Mutating a minibinder against a DUF493 domain-containing protein

The target is a DUF493 domain-containing protein from Calditrichota bacterium.

Target sequence: MNKKIEDAKIEYPCTWDYKVIGSNYKNVENAIKSILSEKKYTSKKSNMSSKGTYVSVSVSLVVENEDIRNKIFNDLKQHENIKMVL

Starting binder sequence: SVEEYKRLAEEFLKKLRKIVEESGVEYFDFIVEFFEEKFGRVFSAGLSEEEVKQKLLWILLAAYIMMEMQGNLTEADKKIIELIKELYAKVAQ

In silico complex, binder last:
């Protein structure tokens, strides 16, 4: 039997990656630092989008459970300097 | 086989690039980048067939979760989600 993606579950703790998108690198990095504060994470600058309007920063950290993963997503998404989180 | 998984991933990327290009959403470029980076890492690591399978399933599940969390899904979002579900099903079988 093939497993349906809708029924699949993430096991925690796990390393989770966010792509954090905004209009300039400095503001995106500052937002990430502010939200993730004392948490241990790594980040990597990405290239600009095709028209140069956006940059992204990939953020990787261990999340202990789904609630923490979701809280980080929502905090990033709602930050004034963040256009989108993927 | 690992070669079949690679073929399926390449087919997925080709379709994904077309959806993203047609969408006109500039930051969707980063969706393509995400899959290119993740798949590239999987297929360059010398992994067994089973390890490749499990890593692909995890990547697709993580992407599915993030796409579903976005809310206010456009037609392009829905096409990308369906493409993810299709590849997941092929890899999981």

All structures and mutation effects described here are computed predictions, not experimental measurements.

1. Problem: What happens when the starting binder receives M66Y, Q70M and Q93Y? Solution: Predicted affinity decreases sharply. In the binder's third helix, M66 lies against target W16, Y18, F73 and L86. Tyrosine gives up W16 and Y18 and hydrogen-bonds to the backbone of target V85 and L86. Methionine at 70 gains target M84 but loses glutamine's hydrogen bond to the target V85 backbone, while terminal residue 93 has no steady partner either way. A poorer fit in the aromatic patch is plausible, though no single mutation can be blamed. The starting sequence remains the working design, the best so far.

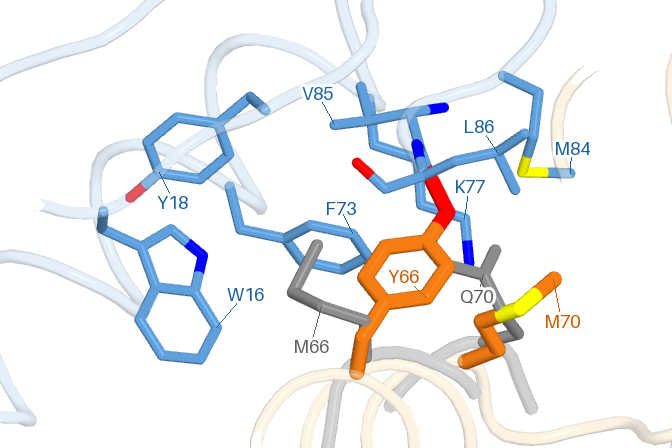
M66Y and Q70M near target W16, Y18, F73, M84, V85 and L86, with old side chains gray, new ones orange and target residues blue. Only one of the repeated predictions is pictured each time, with dashes for its possible hydrogen bonds; some don't hold up in repeat predictions, and the text doesn't count them.

2. Problem: How does Y88F, in the binder's fourth helix, affect the design? Solution: Predicted affinity is about the same. Tyrosine rests against target K3, K4 and I5, and phenylalanine retains K4 and I5. The hydroxyl appears dispensable, and the working design keeps Y88.

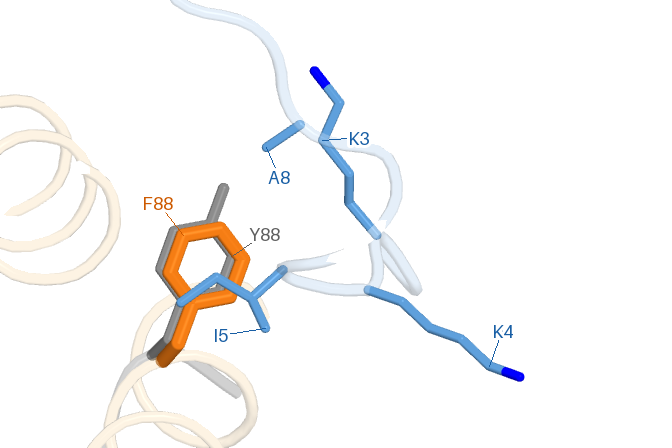
Y88F beside target K3, K4, I5 and A8.

3. Problem: What does Q93S do at the binder's C-terminus? Solution: It leaves predicted affinity essentially unchanged. Glutamine has no lasting contact with the target, and serine only brushes target N2, so this position seems to contribute little. The mutation is not kept.

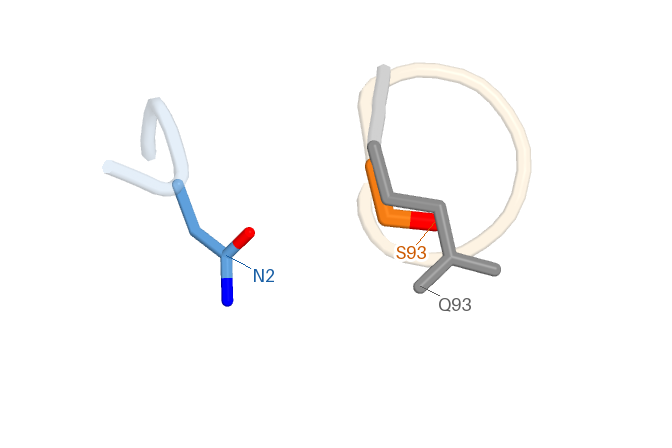
Q93S near target N2.

4. Problem: What follows from D29E, in the binder's second helix? Solution: Predicted affinity increases. Aspartate hydrogen-bonds to both the side chain and the backbone of S50, in a target loop. Glutamate preserves those bonds and also nestles against the serine. Nearby, binder F28 gains target M84, although binder E26 loses its bonds to the backbone of target K51 and G52. The extra methylene may let the same charged group meet the loop more comfortably. D29E enters the working design.

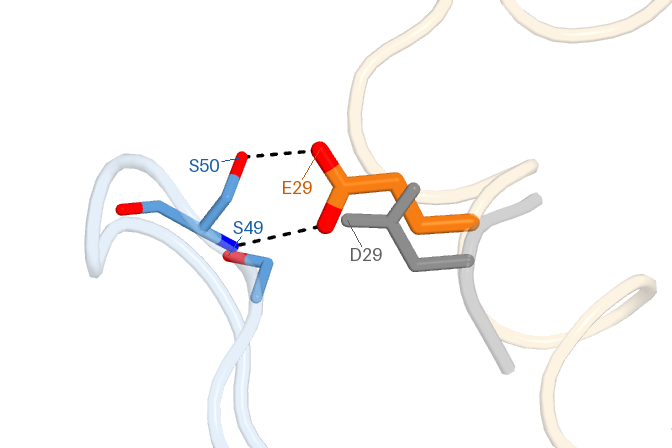
D29E beside target S49 and S50.

5. Problem: How does the working design respond to E33I, I65Y and A92L together? Solution: This variant is expected to be a weaker binder. In the second helix, E33 forms a salt bridge with target K19 and a hydrogen bond with target N47; isoleucine can form neither and simply leans on N47. In the third helix, tyrosine at 65 retains isoleucine's contact with target I10 and adds a hydrogen bond to the target A8 backbone. Leucine at 92 meets target K3, as alanine does. Lost polar contacts or added bulk could be responsible, but the trial cannot separate them. All three mutations are dropped.

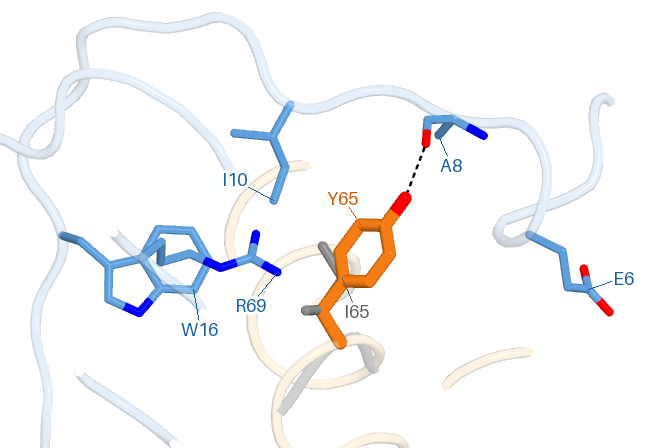
I65Y among target E6, A8, I10, W16 and R69.

6. Problem: What is the effect of combining E33D, F34M and A89E? Solution: The result is expected to be a stronger binder. The shorter aspartate at 33 keeps the hydrogen bond to target N47 but gives up the salt bridge with target K19. Next door, F34 only grazes K19, and methionine grazes both K19 and target L86. In the fourth helix, A89 lightly touches target K3, whereas glutamate sits near the like charge of target E6. These contacts do not explain the gain, and no one mutation can take the credit. All three join the working design.

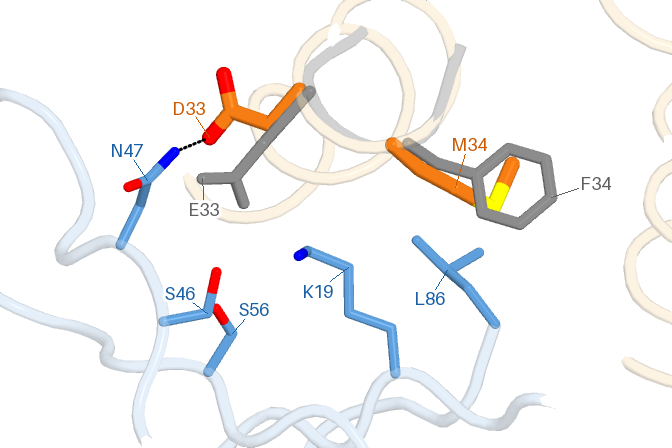
E33D and F34M with target K19, S46, N47, S56 and L86.

7. Problem: What happens with F30M, in the binder's second helix? Solution: Predicted affinity holds roughly steady. F30 covers a broad target surface made of K19, I21, N47, M48, S49, Y54, V55 and S56. Methionine reaches all of it except K19, suggesting that a flexible hydrophobic chain can stand in for the ring. The working design retains F30.

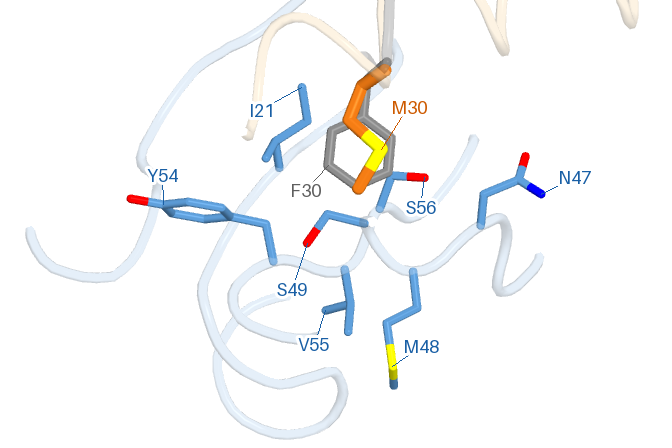
F30M against target I21, N47, M48, S49, Y54, V55 and S56.

8. Problem: Where do F28L, F30N and W58R take the design? Solution: Predicted affinity decreases. Leucine at 28 only skims target M84, on which phenylalanine rests. Asparagine at 30 keeps target I21 and hydrogen-bonds to the target N47 backbone, but abandons the rest of the surface that F30 covers. In the third helix, W58 lies on target I10, C14 and W16; arginine keeps only I10 of these and bonds to the target T15 backbone. The new hydrogen bonds probably fail to repay the lost hydrophobic burial, though each mutation's share is unknown. The working design stays as it is.

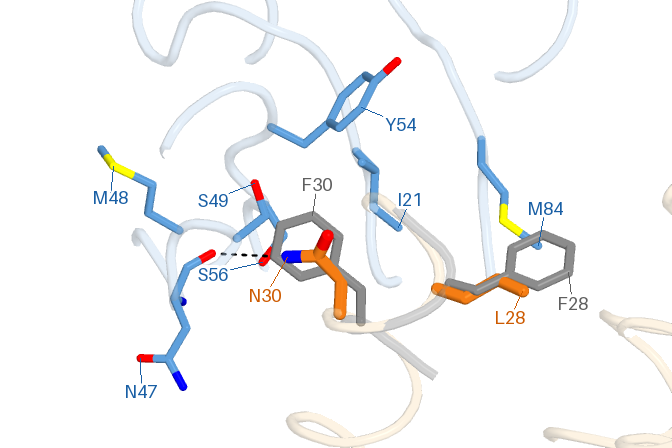
F30N and F28L near target I21, N47, M48, S49, Y54, S56 and M84.

9. Problem: What does M67H do in the binder's third helix? Solution: There is no appreciable change in predicted affinity. Methionine and histidine both make only glancing contact with target L86, which may be why such different side chains are tolerated. M67 stays.

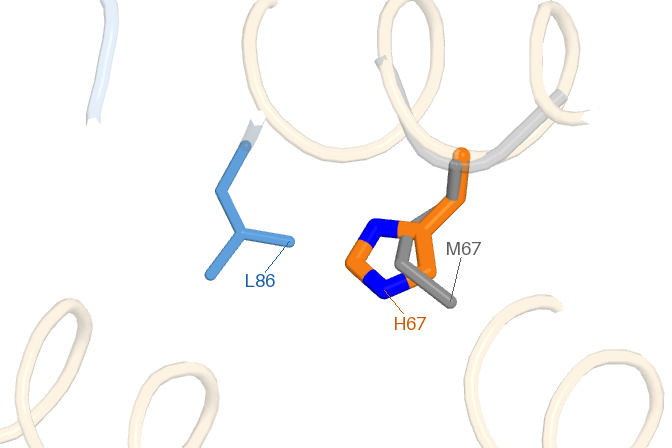
M67H near target L86.

10. Problem: How does the design fare with Y64W, in the same helix? Solution: It is expected to bind about as well as the working design. Tyrosine sits against I5 in the target's N-terminal helix, and tryptophan extends to target E6 as well. Meanwhile, binder I65 exchanges target I10 for W16. The larger ring seems to rearrange contacts without a net benefit, and it is not adopted.

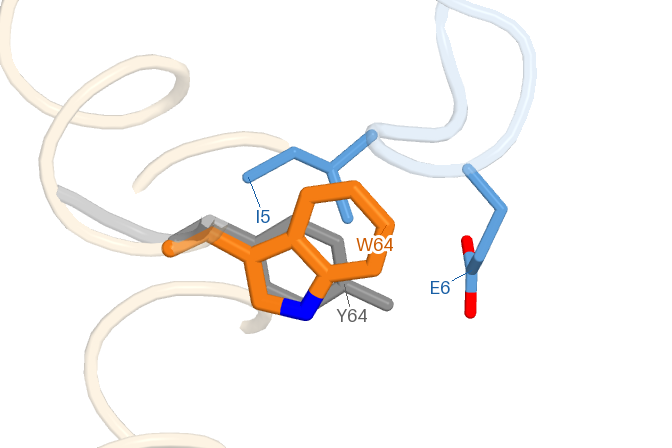
Y64W beside target I5 and E6.

11. Problem: What comes of I65Q, one position along? Solution: Predicted affinity barely moves. Isoleucine touches target I10 and R69. Glutamine lets go of I10 but stays against R69 and hydrogen-bonds to it, while binder M66 trades target Y18 for R69. With both a hydrophobic and a charged neighbor, this position can apparently use either kind of chemistry. The working design keeps I65.

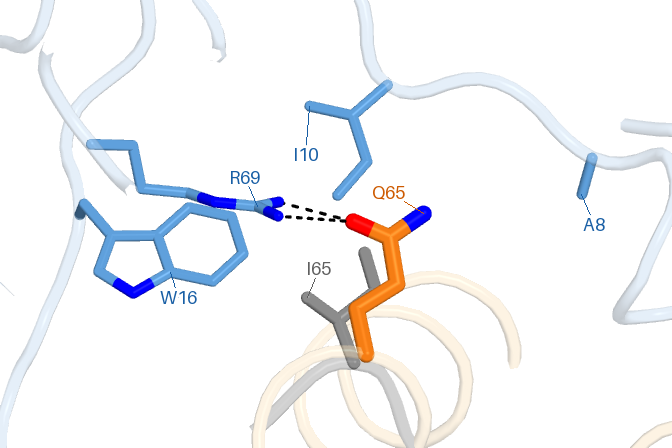
I65Q among target A8, I10, W16 and R69.

12. Problem: What is the combined effect of L61F, M69F and K85L? Solution: A weaker binder is expected. In the third helix, phenylalanine at 61 adds target I5 and K9 to leucine's partners, A8 and I10. Phenylalanine at 69 adds target N74 to methionine's partners, N70 and F73. In the fourth helix, leucine at 85 keeps lysine's contact with target I5 but cannot form its salt bridge with target E6. Binder W58 also loses target C14. The missing salt bridge or crowding by the rings may outweigh the wider contact. None of these mutations is carried forward.

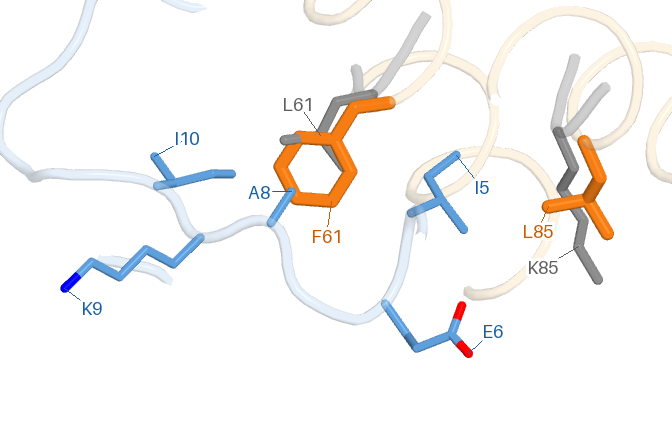
L61F and K85L with target I5, E6, A8, K9 and I10.

13. Problem: What does L61F do alone? Solution: Predicted affinity stays close to that of the working design. The ring keeps target A8 and I10 and adds target M1 and K9, while binder W58 again loses target C14. Since this is tolerated, the decrease in trial 12 probably involves M69F, K85L or the way the mutations combine. L61 is retained.

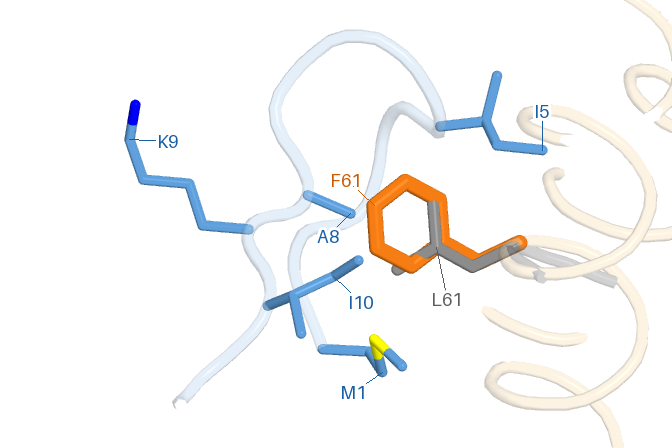
L61F among target M1, I5, A8, K9 and I10.

14. Problem: How does D33H, back in the second helix, affect the design? Solution: It makes little difference to predicted affinity. Aspartate hydrogen-bonds to target N47, whereas histidine merely lies against it. Neither that bond nor a negative charge seems essential here, which also cautions against blaming trial 5 on the lost polar contacts of E33 alone. D33 remains.

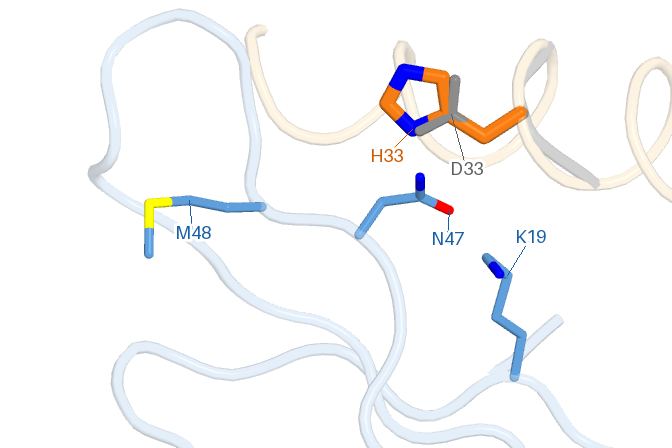
D33H near target K19, N47 and M48.

15. Problem: What happens with F30L? Solution: The variant is expected to be a comparable binder. Of phenylalanine's partners, leucine retains only target I21, M48 and Y54, while binder M34 settles more fully onto target L86. Methionine keeps those same partners in trial 7, so covering them may matter more than the total area touched. The working design keeps F30.

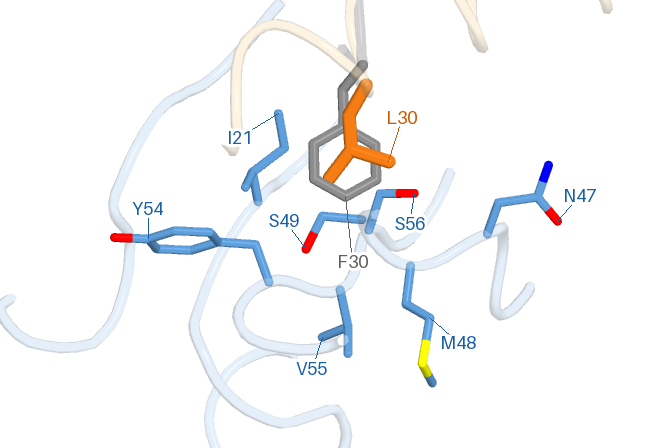
F30L against target I21, N47, M48, S49, Y54, V55 and S56.

16. Problem: What follows from E89A, which restores the starting residue in the fourth helix? Solution: Predicted affinity is much as before. Glutamate sits near the like charge of target E6, and alanine has no steady target contact. Any repulsion thus appears unimportant, and the gain in trial 6 probably comes from E33D, F34M or both. E89 stays in the working design.

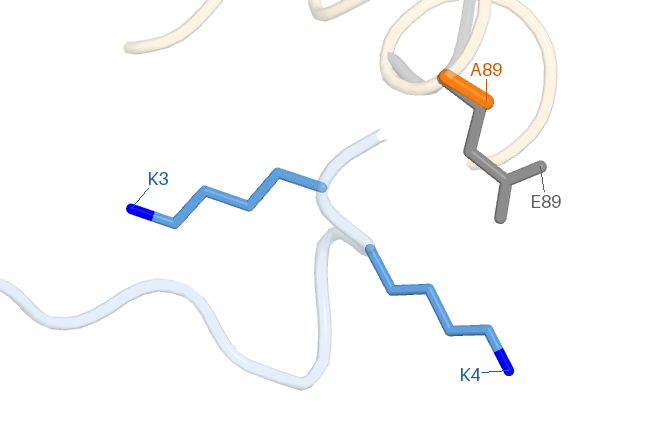
E89A near target K3 and K4.

The best design overall comes from trial 6 and carries D29E, E33D, F34M and A89E. It is expected to be a much stronger binder than the starting sequence, and its interface is predicted with confidence.

Final binder sequence: SVEEYKRLAEEFLKKLRKIVEESGVEYFEFIVDMFEEKFGRVFSAGLSEEEVKQKLLWILLAAYIMMEMQGNLTEADKKIIELIKELYEKVAQ

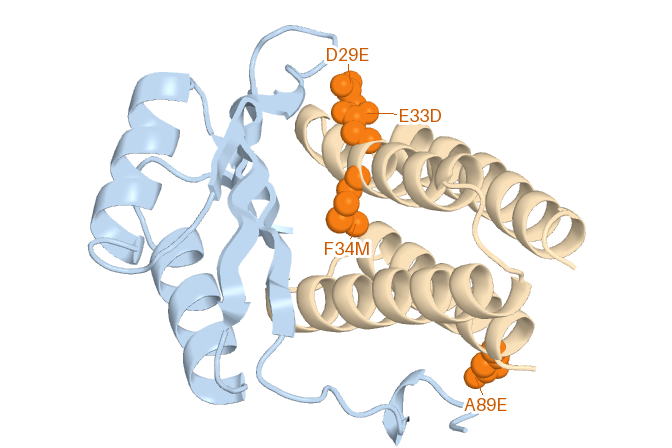
The whole final complex, with the target pale blue, the binder pale orange and side chains that differ from the start shown as orange spheres.

What does this target want from a binder? Along the second helix, the predictions favor polar groups facing the target's loop: E26 bonds to target S49 and T53, and glutamate is preferred to aspartate at 29, opposite target S50. Beside them, they favor a hydrophobic residue at 30, whether phenylalanine, methionine or leucine, over target I21, M48 and Y54. Binder Y27, F28 and I31 cover target M84, while binder E37 and K38 pair with target K19 and D17. D33 and M34 are favored as a pair, although 33 also accepts histidine.

In the third helix, the modelled interface rests on hydrophobic W58, L61, A62 and M66 over target I10, W16, Y18 and F73, with M69 also on F73 and Q70 bonding to the target V85 backbone. In the fourth, K85 pairs with target E6, and an aromatic ring at 88 lies on target I5. Binder positions 61, 64, 65, 67, 89 and 93 tolerate the single substitutions tried.

The predictions argue against polar replacements at 30 and 58, bulky rings at 66 and 69, and hydrophobic replacements for Q70 and K85, with the caveat that each is tested only alongside other mutations.